The target is the bacterial nitrogen fixation protein NifU.

Target sequence: MPSLDSMMMRQIIMDHYESPRNHGLVDDDNYKFVNMDSETCIDDIDIQALVEDGIIKDIRFDGEACAICTASTSIMTELLIGKTIDEAKVIIENYYNMIYEKDYDPEILEEAIAFMNTHKQANRIKCATLGWTGIKQILEQE

Starting minibinder: NNLSRSERERIAAALKAPAYARYEAIMDRVVALADDPESEETQDLADDIFYGLLDVFDVIDPEYLQ

All structures and binding changes here are predicted, not measured.

## Mutant 1

Q: Binder Y51 rests against target I68, Q121 and R124. Does Y51W leave predicted binding intact?

A: No, it impairs it. Tryptophan meets the same three residues, so the larger ring may simply fit less well. The starting design remains the template, the best design so far.

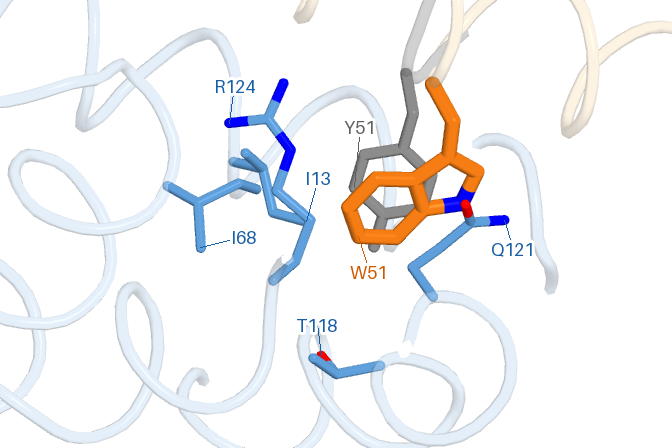
Y51W near target I68, Q121 and R124, with the old side chain gray, the new one orange and target residues blue. Here and below, any dashes link polar atoms that lie close in one sampled model; the text counts only contacts that most of the models share.

## Mutant 2

Q: Binder E38, D44, D58 and Y64 contact target S3, K120, C66/A67 and E64, respectively. What is the expected outcome of E38D+D44E+D58E+Y64W?

A: Probably diminished binding. No reliable bound arrangement emerges, and no single replacement can be blamed.

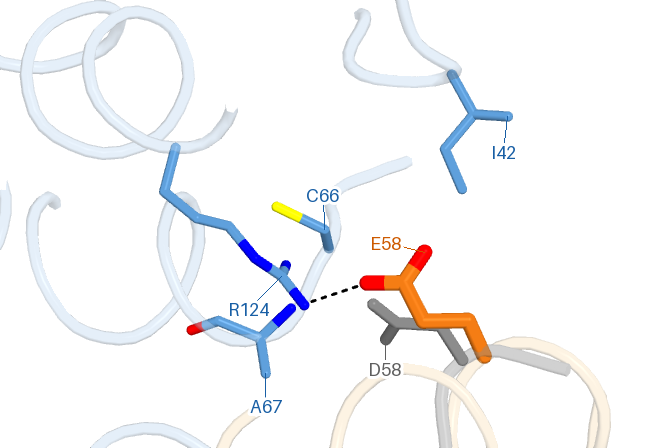
D58E near target C66, A67 and R124.

## Mutant 3

Q: Binder E40 forms a salt bridge with target K120. Which way does predicted affinity move with E40M?

A: Downward. Uncharged methionine only grazes K120, and binder L65 loses target H23 and F61. Either loss could contribute.

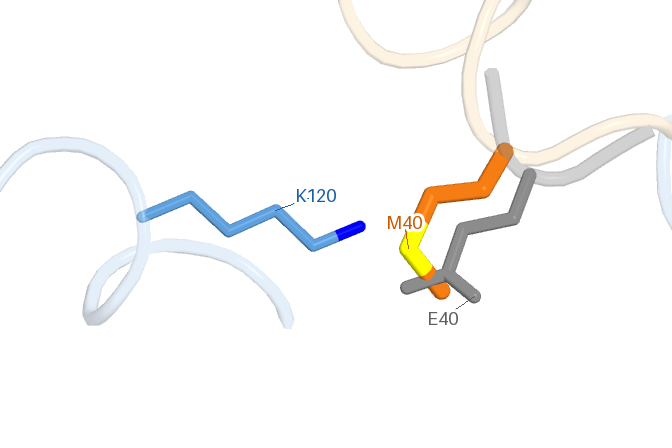
E40M beside target K120.

## Mutant 4

Q: Binder F50 nestles against target R10, I13 and M14. How does predicted affinity change with F50N?

A: It falls sharply, with no dependable model of the complex. Small, polar asparagine probably cannot cover this largely greasy helix face.

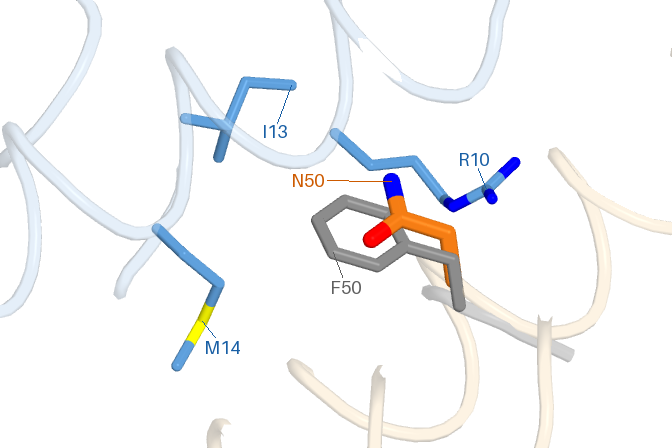
F50N near target R10, I13 and M14.

## Mutant 5

Q: Binder A46 just brushes target R10. Does A46M leave predicted binding intact?

A: Yes, and it improves it, making this the template. The longer, nonpolar side chain reaches target P2, which may outweigh contacts lost by binder F50 and L65.

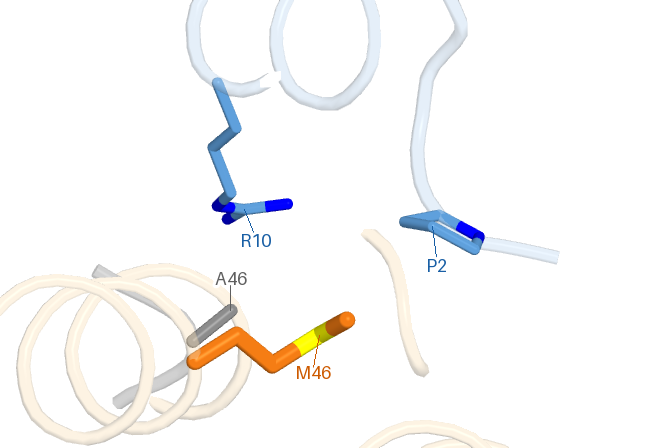
A46M near target P2 and R10.

## Mutant 6

Q: Binder F57 lies against target M14 and Y17. What is the expected outcome of F57L?

A: Probably unchanged binding, so the template stays. Leucine keeps only Y17, but binder F50 regains target M14 and binder Y20 hydrogen-bonds to target E18, perhaps compensating.

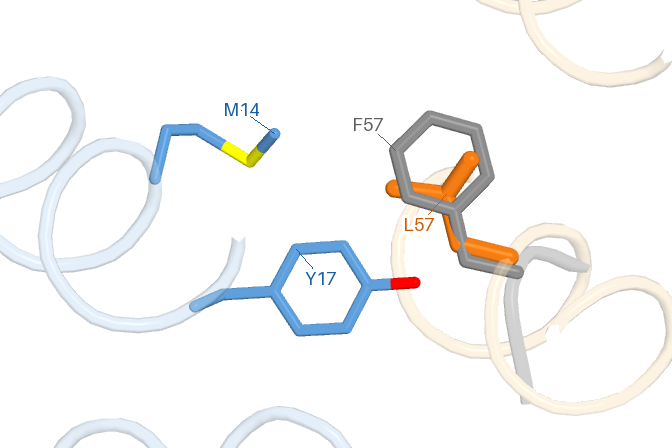
F57L near target M14 and Y17.

## Mutant 7

Q: Binder N1 has no stable partner, E38 touches target P2 and S3, F57 covers target M14 and Y17, and E63 skims target G63 and E64. Where does predicted affinity move with N1H+E38D+F57L+E63A?

A: Nowhere; it stays put, and nothing is kept. L57 holds both partners, while H1, D38 and A63 make little or no contact. New hydrogen bonds to target E18 and R124 may offset losses at target M1, P2 and K120.

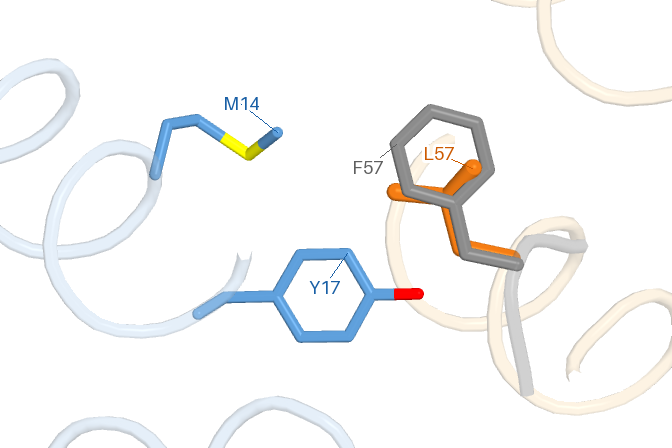
F57L beside target M14 and Y17.

## Mutant 8

Q: Binder A34 and G52 lack stable partners, while E38 and F57 meet target P2/S3 and M14/Y17. How does predicted affinity change with A34S+E38D+G52K+F57L?

A: It rises, and all four replacements enter the template. D38 touches target S3, L57 keeps both partners, and S34 and K52 find none. Target E18 gains a salt bridge from binder K16 and a hydrogen bond from binder Y20, and binder F50 regains target M14. These contacts may help, but no one replacement earns the credit.

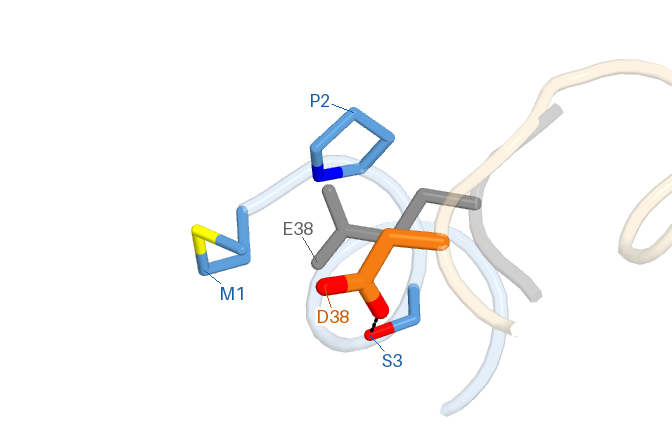
E38D near target M1, P2 and S3.

## Mutant 9

Q: Binder L53 makes no lasting target contact. Does L53F leave predicted binding intact?

A: Yes, essentially untouched, and L53 stays. The ring reaches target M14, which may already be well covered by binder Y20, F50 and L57.

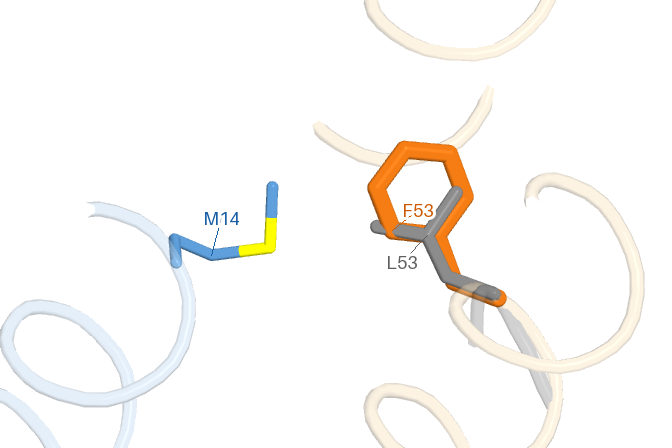
L53F beside target M14.

## Mutant 10

Q: Binder E40 pairs with target K120. What is the expected outcome of E40R?

A: Probably unchanged binding, and E40 stays. Arginine puts like charges close together without evident cost. The salt bridge thus seems dispensable here, and its loss alone is a doubtful explanation for E40M.

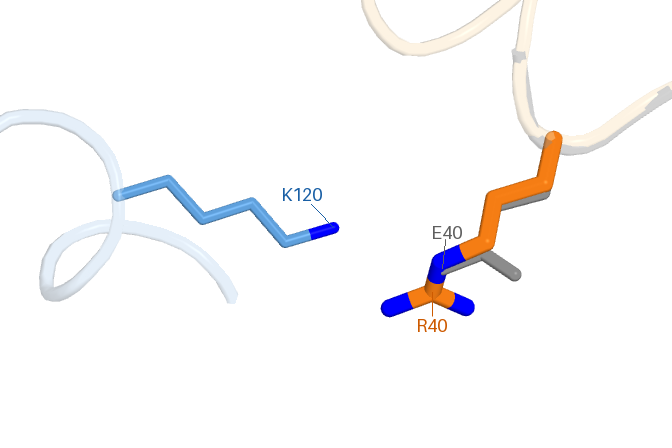
E40R beside target K120.

## Mutant 11

Q: Binder F50 covers target R10, I13 and M14. Which way does predicted affinity move with F50D?

A: Steeply downward, and the binder cannot be reliably placed. Aspartate could in principle pair with R10, but like asparagine it lacks the nonpolar bulk this patch appears to need.

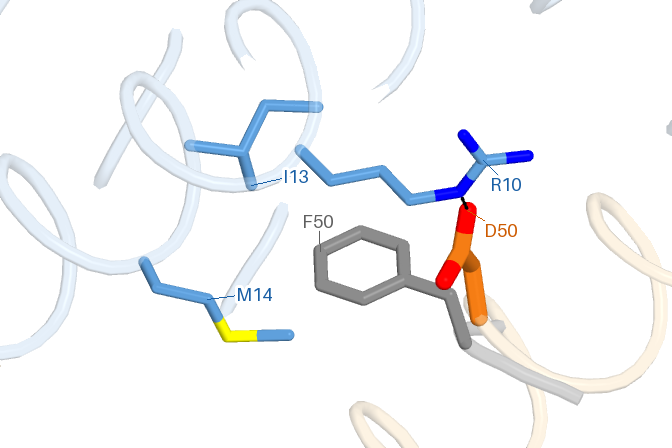
F50D near target R10, I13 and M14.

## Mutant 12

Q: Binder Y20 touches target M14 and hydrogen-bonds to target E18. How does predicted affinity change with Y20F?

A: It falls. The ring keeps M14, but the hydrogen bond goes with the hydroxyl, and binder K16 also loses E18. The hydroxyl probably helps secure this edge of the interface.

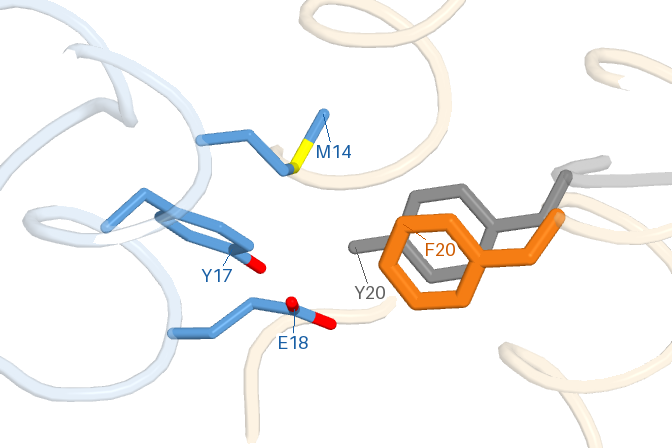
Y20F near target M14, Y17 and E18.

## Mutant 13

Q: Binder L65 has no stable partner in this template. Does L65E leave predicted binding intact?

A: Yes, essentially untouched, and L65 stays. Glutamate finds no partner either, which may explain the tolerance. A new hydrogen bond from binder D61 to target Y17 brings no clear benefit.

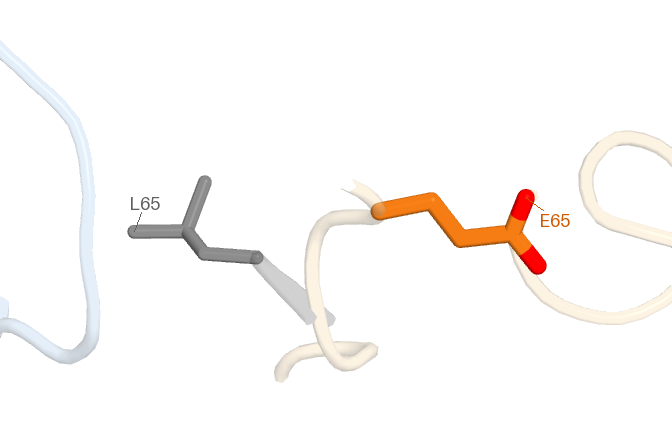
L65E, with the old binder overlaid on the new pose and no target residue near enough to draw.

## Mutant 14

Q: Binder A14 has no regular contact, D38 touches target S3, M46 now only grazes target R10, and L57 meets target M14 and Y17. What is the expected outcome of A14R+D38E+M46F+L57F?

A: Probably much diminished binding. R14 and E38 lack partners, F57 keeps both, and F46 settles against target R10 as binder M27 loses it. Binder K16 and Y20 also lose their bonds to target E18. The binder's first helix may have shifted, but the responsible replacement is unclear.

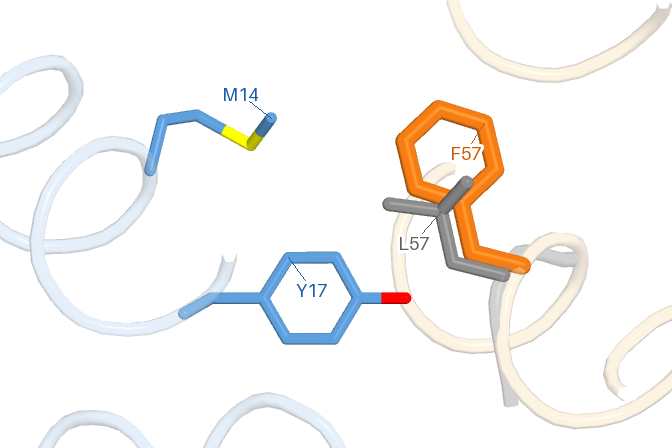
L57F near target M14 and Y17.

## Mutant 15

Q: Binder E63 skims target E64. Where does predicted affinity move with E63K?

A: Nowhere much, and E63 stays. Lysine touches target Y17 and T70, forms a salt bridge with target E18 and makes a backbone hydrogen bond to target A65. The contacts do not explain the lack of gain.

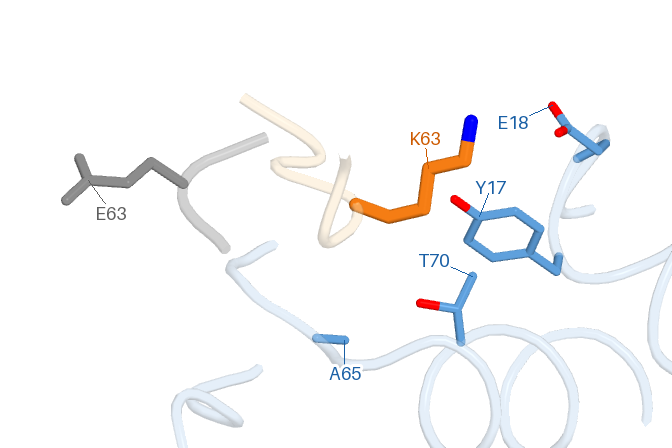
E63K near target Y17, E18, A65 and T70, with the old binder overlaid on the new pose.

## Mutant 16

Q: Binder D38 sits in a loop against target S3. How does predicted affinity change with D38E?

A: It holds steady, and D38 stays. Glutamate only brushes target M1 and S3, suggesting that this loop contact matters little.

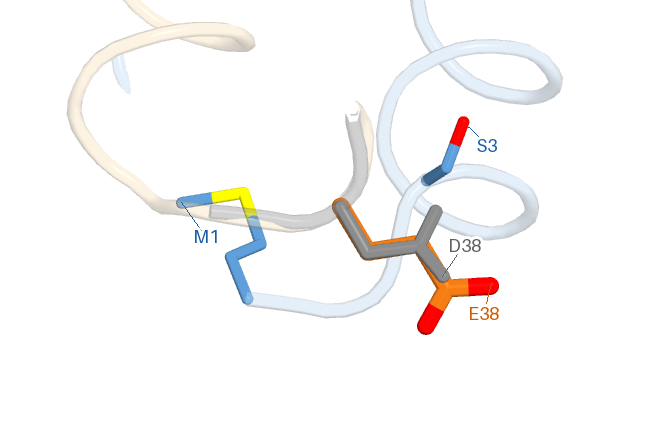
D38E near target M1 and S3.

## Mutant 17

Q: Binder P62, late in the second helix, makes no consistent target contact. Does P62R leave predicted binding intact?

A: Yes, and it improves it greatly, giving a new template. Arginine lies against I42 on a target strand. Binder D61 hydrogen-bonds to target Y17 and binder Q66 to the backbone of target A65, although binder K16 loses its salt bridge. The long side chain's reach may help, as may ridding the helix of proline.

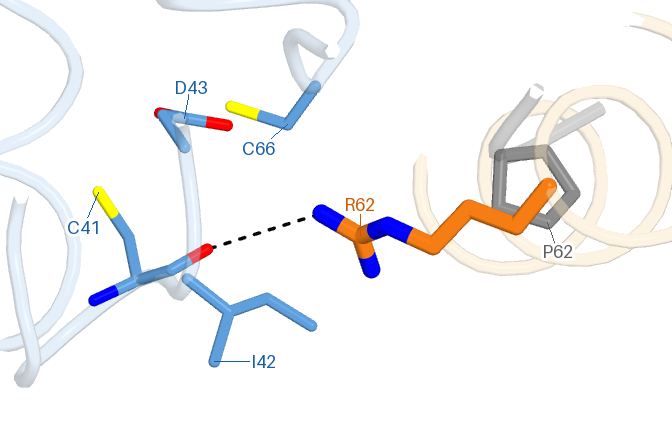
P62R near target C41, I42, D43 and C66.

## Mutant 18

Q: Binder D38 now has no stable partner. What is the expected outcome of D38Y?

A: Probably unchanged binding, and D38 stays. Tyrosine gains no lasting contact, consistent with a tolerant loop position.

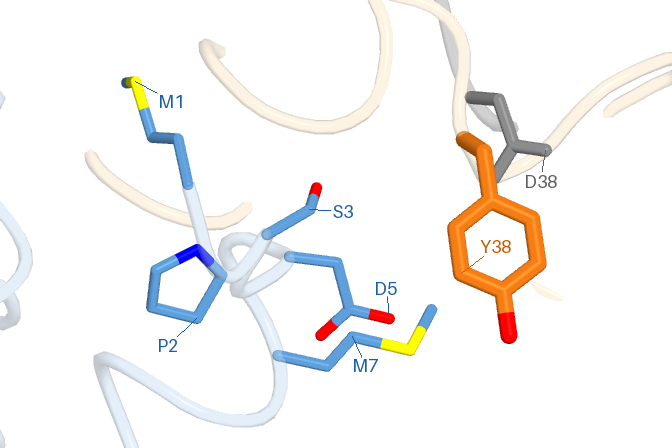
D38Y near target M1, P2, S3, D5 and M7.

## What NifU wants from a binder

The best design is mutant 17, carrying A34S+E38D+A46M+G52K+F57L+P62R. It is predicted to bind far better than the start, with a confidently modelled interface.

Final sequence: NNLSRSERERIAAALKAPAYARYEAIMDRVVALSDDPDSEETQDLMDDIFYKLLDVLDVIDREYLQ

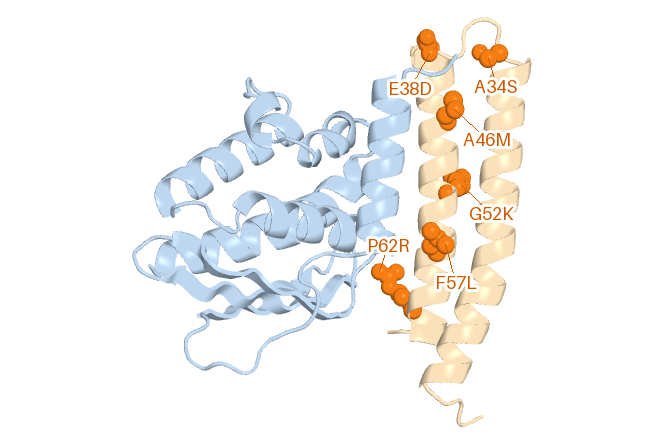
The final complex, with the target pale blue, the binder pale orange and the changed side chains as orange spheres.

The predictions favor a nonpolar core on the binder's second helix: F50 against target R10, I13 and M14, Y51 and L54 against target I68, and leucine or phenylalanine at 57 against target M14 and Y17. They also favor methionine over alanine at 46, a tyrosine at 20 that can hydrogen-bond to target E18, and arginine over proline at 62, beside target I42. Binder D44, D47 and D55 pair with target K120, R10 and R124, though none is tested alone.

They disfavor small polar residues at binder position 50, tryptophan at 51, methionine at 40 and loss of the Y20 hydroxyl. The single replacements tried at 38, 53, 63 and 65 change little, so extra contacts alone do not promise stronger predicted binding.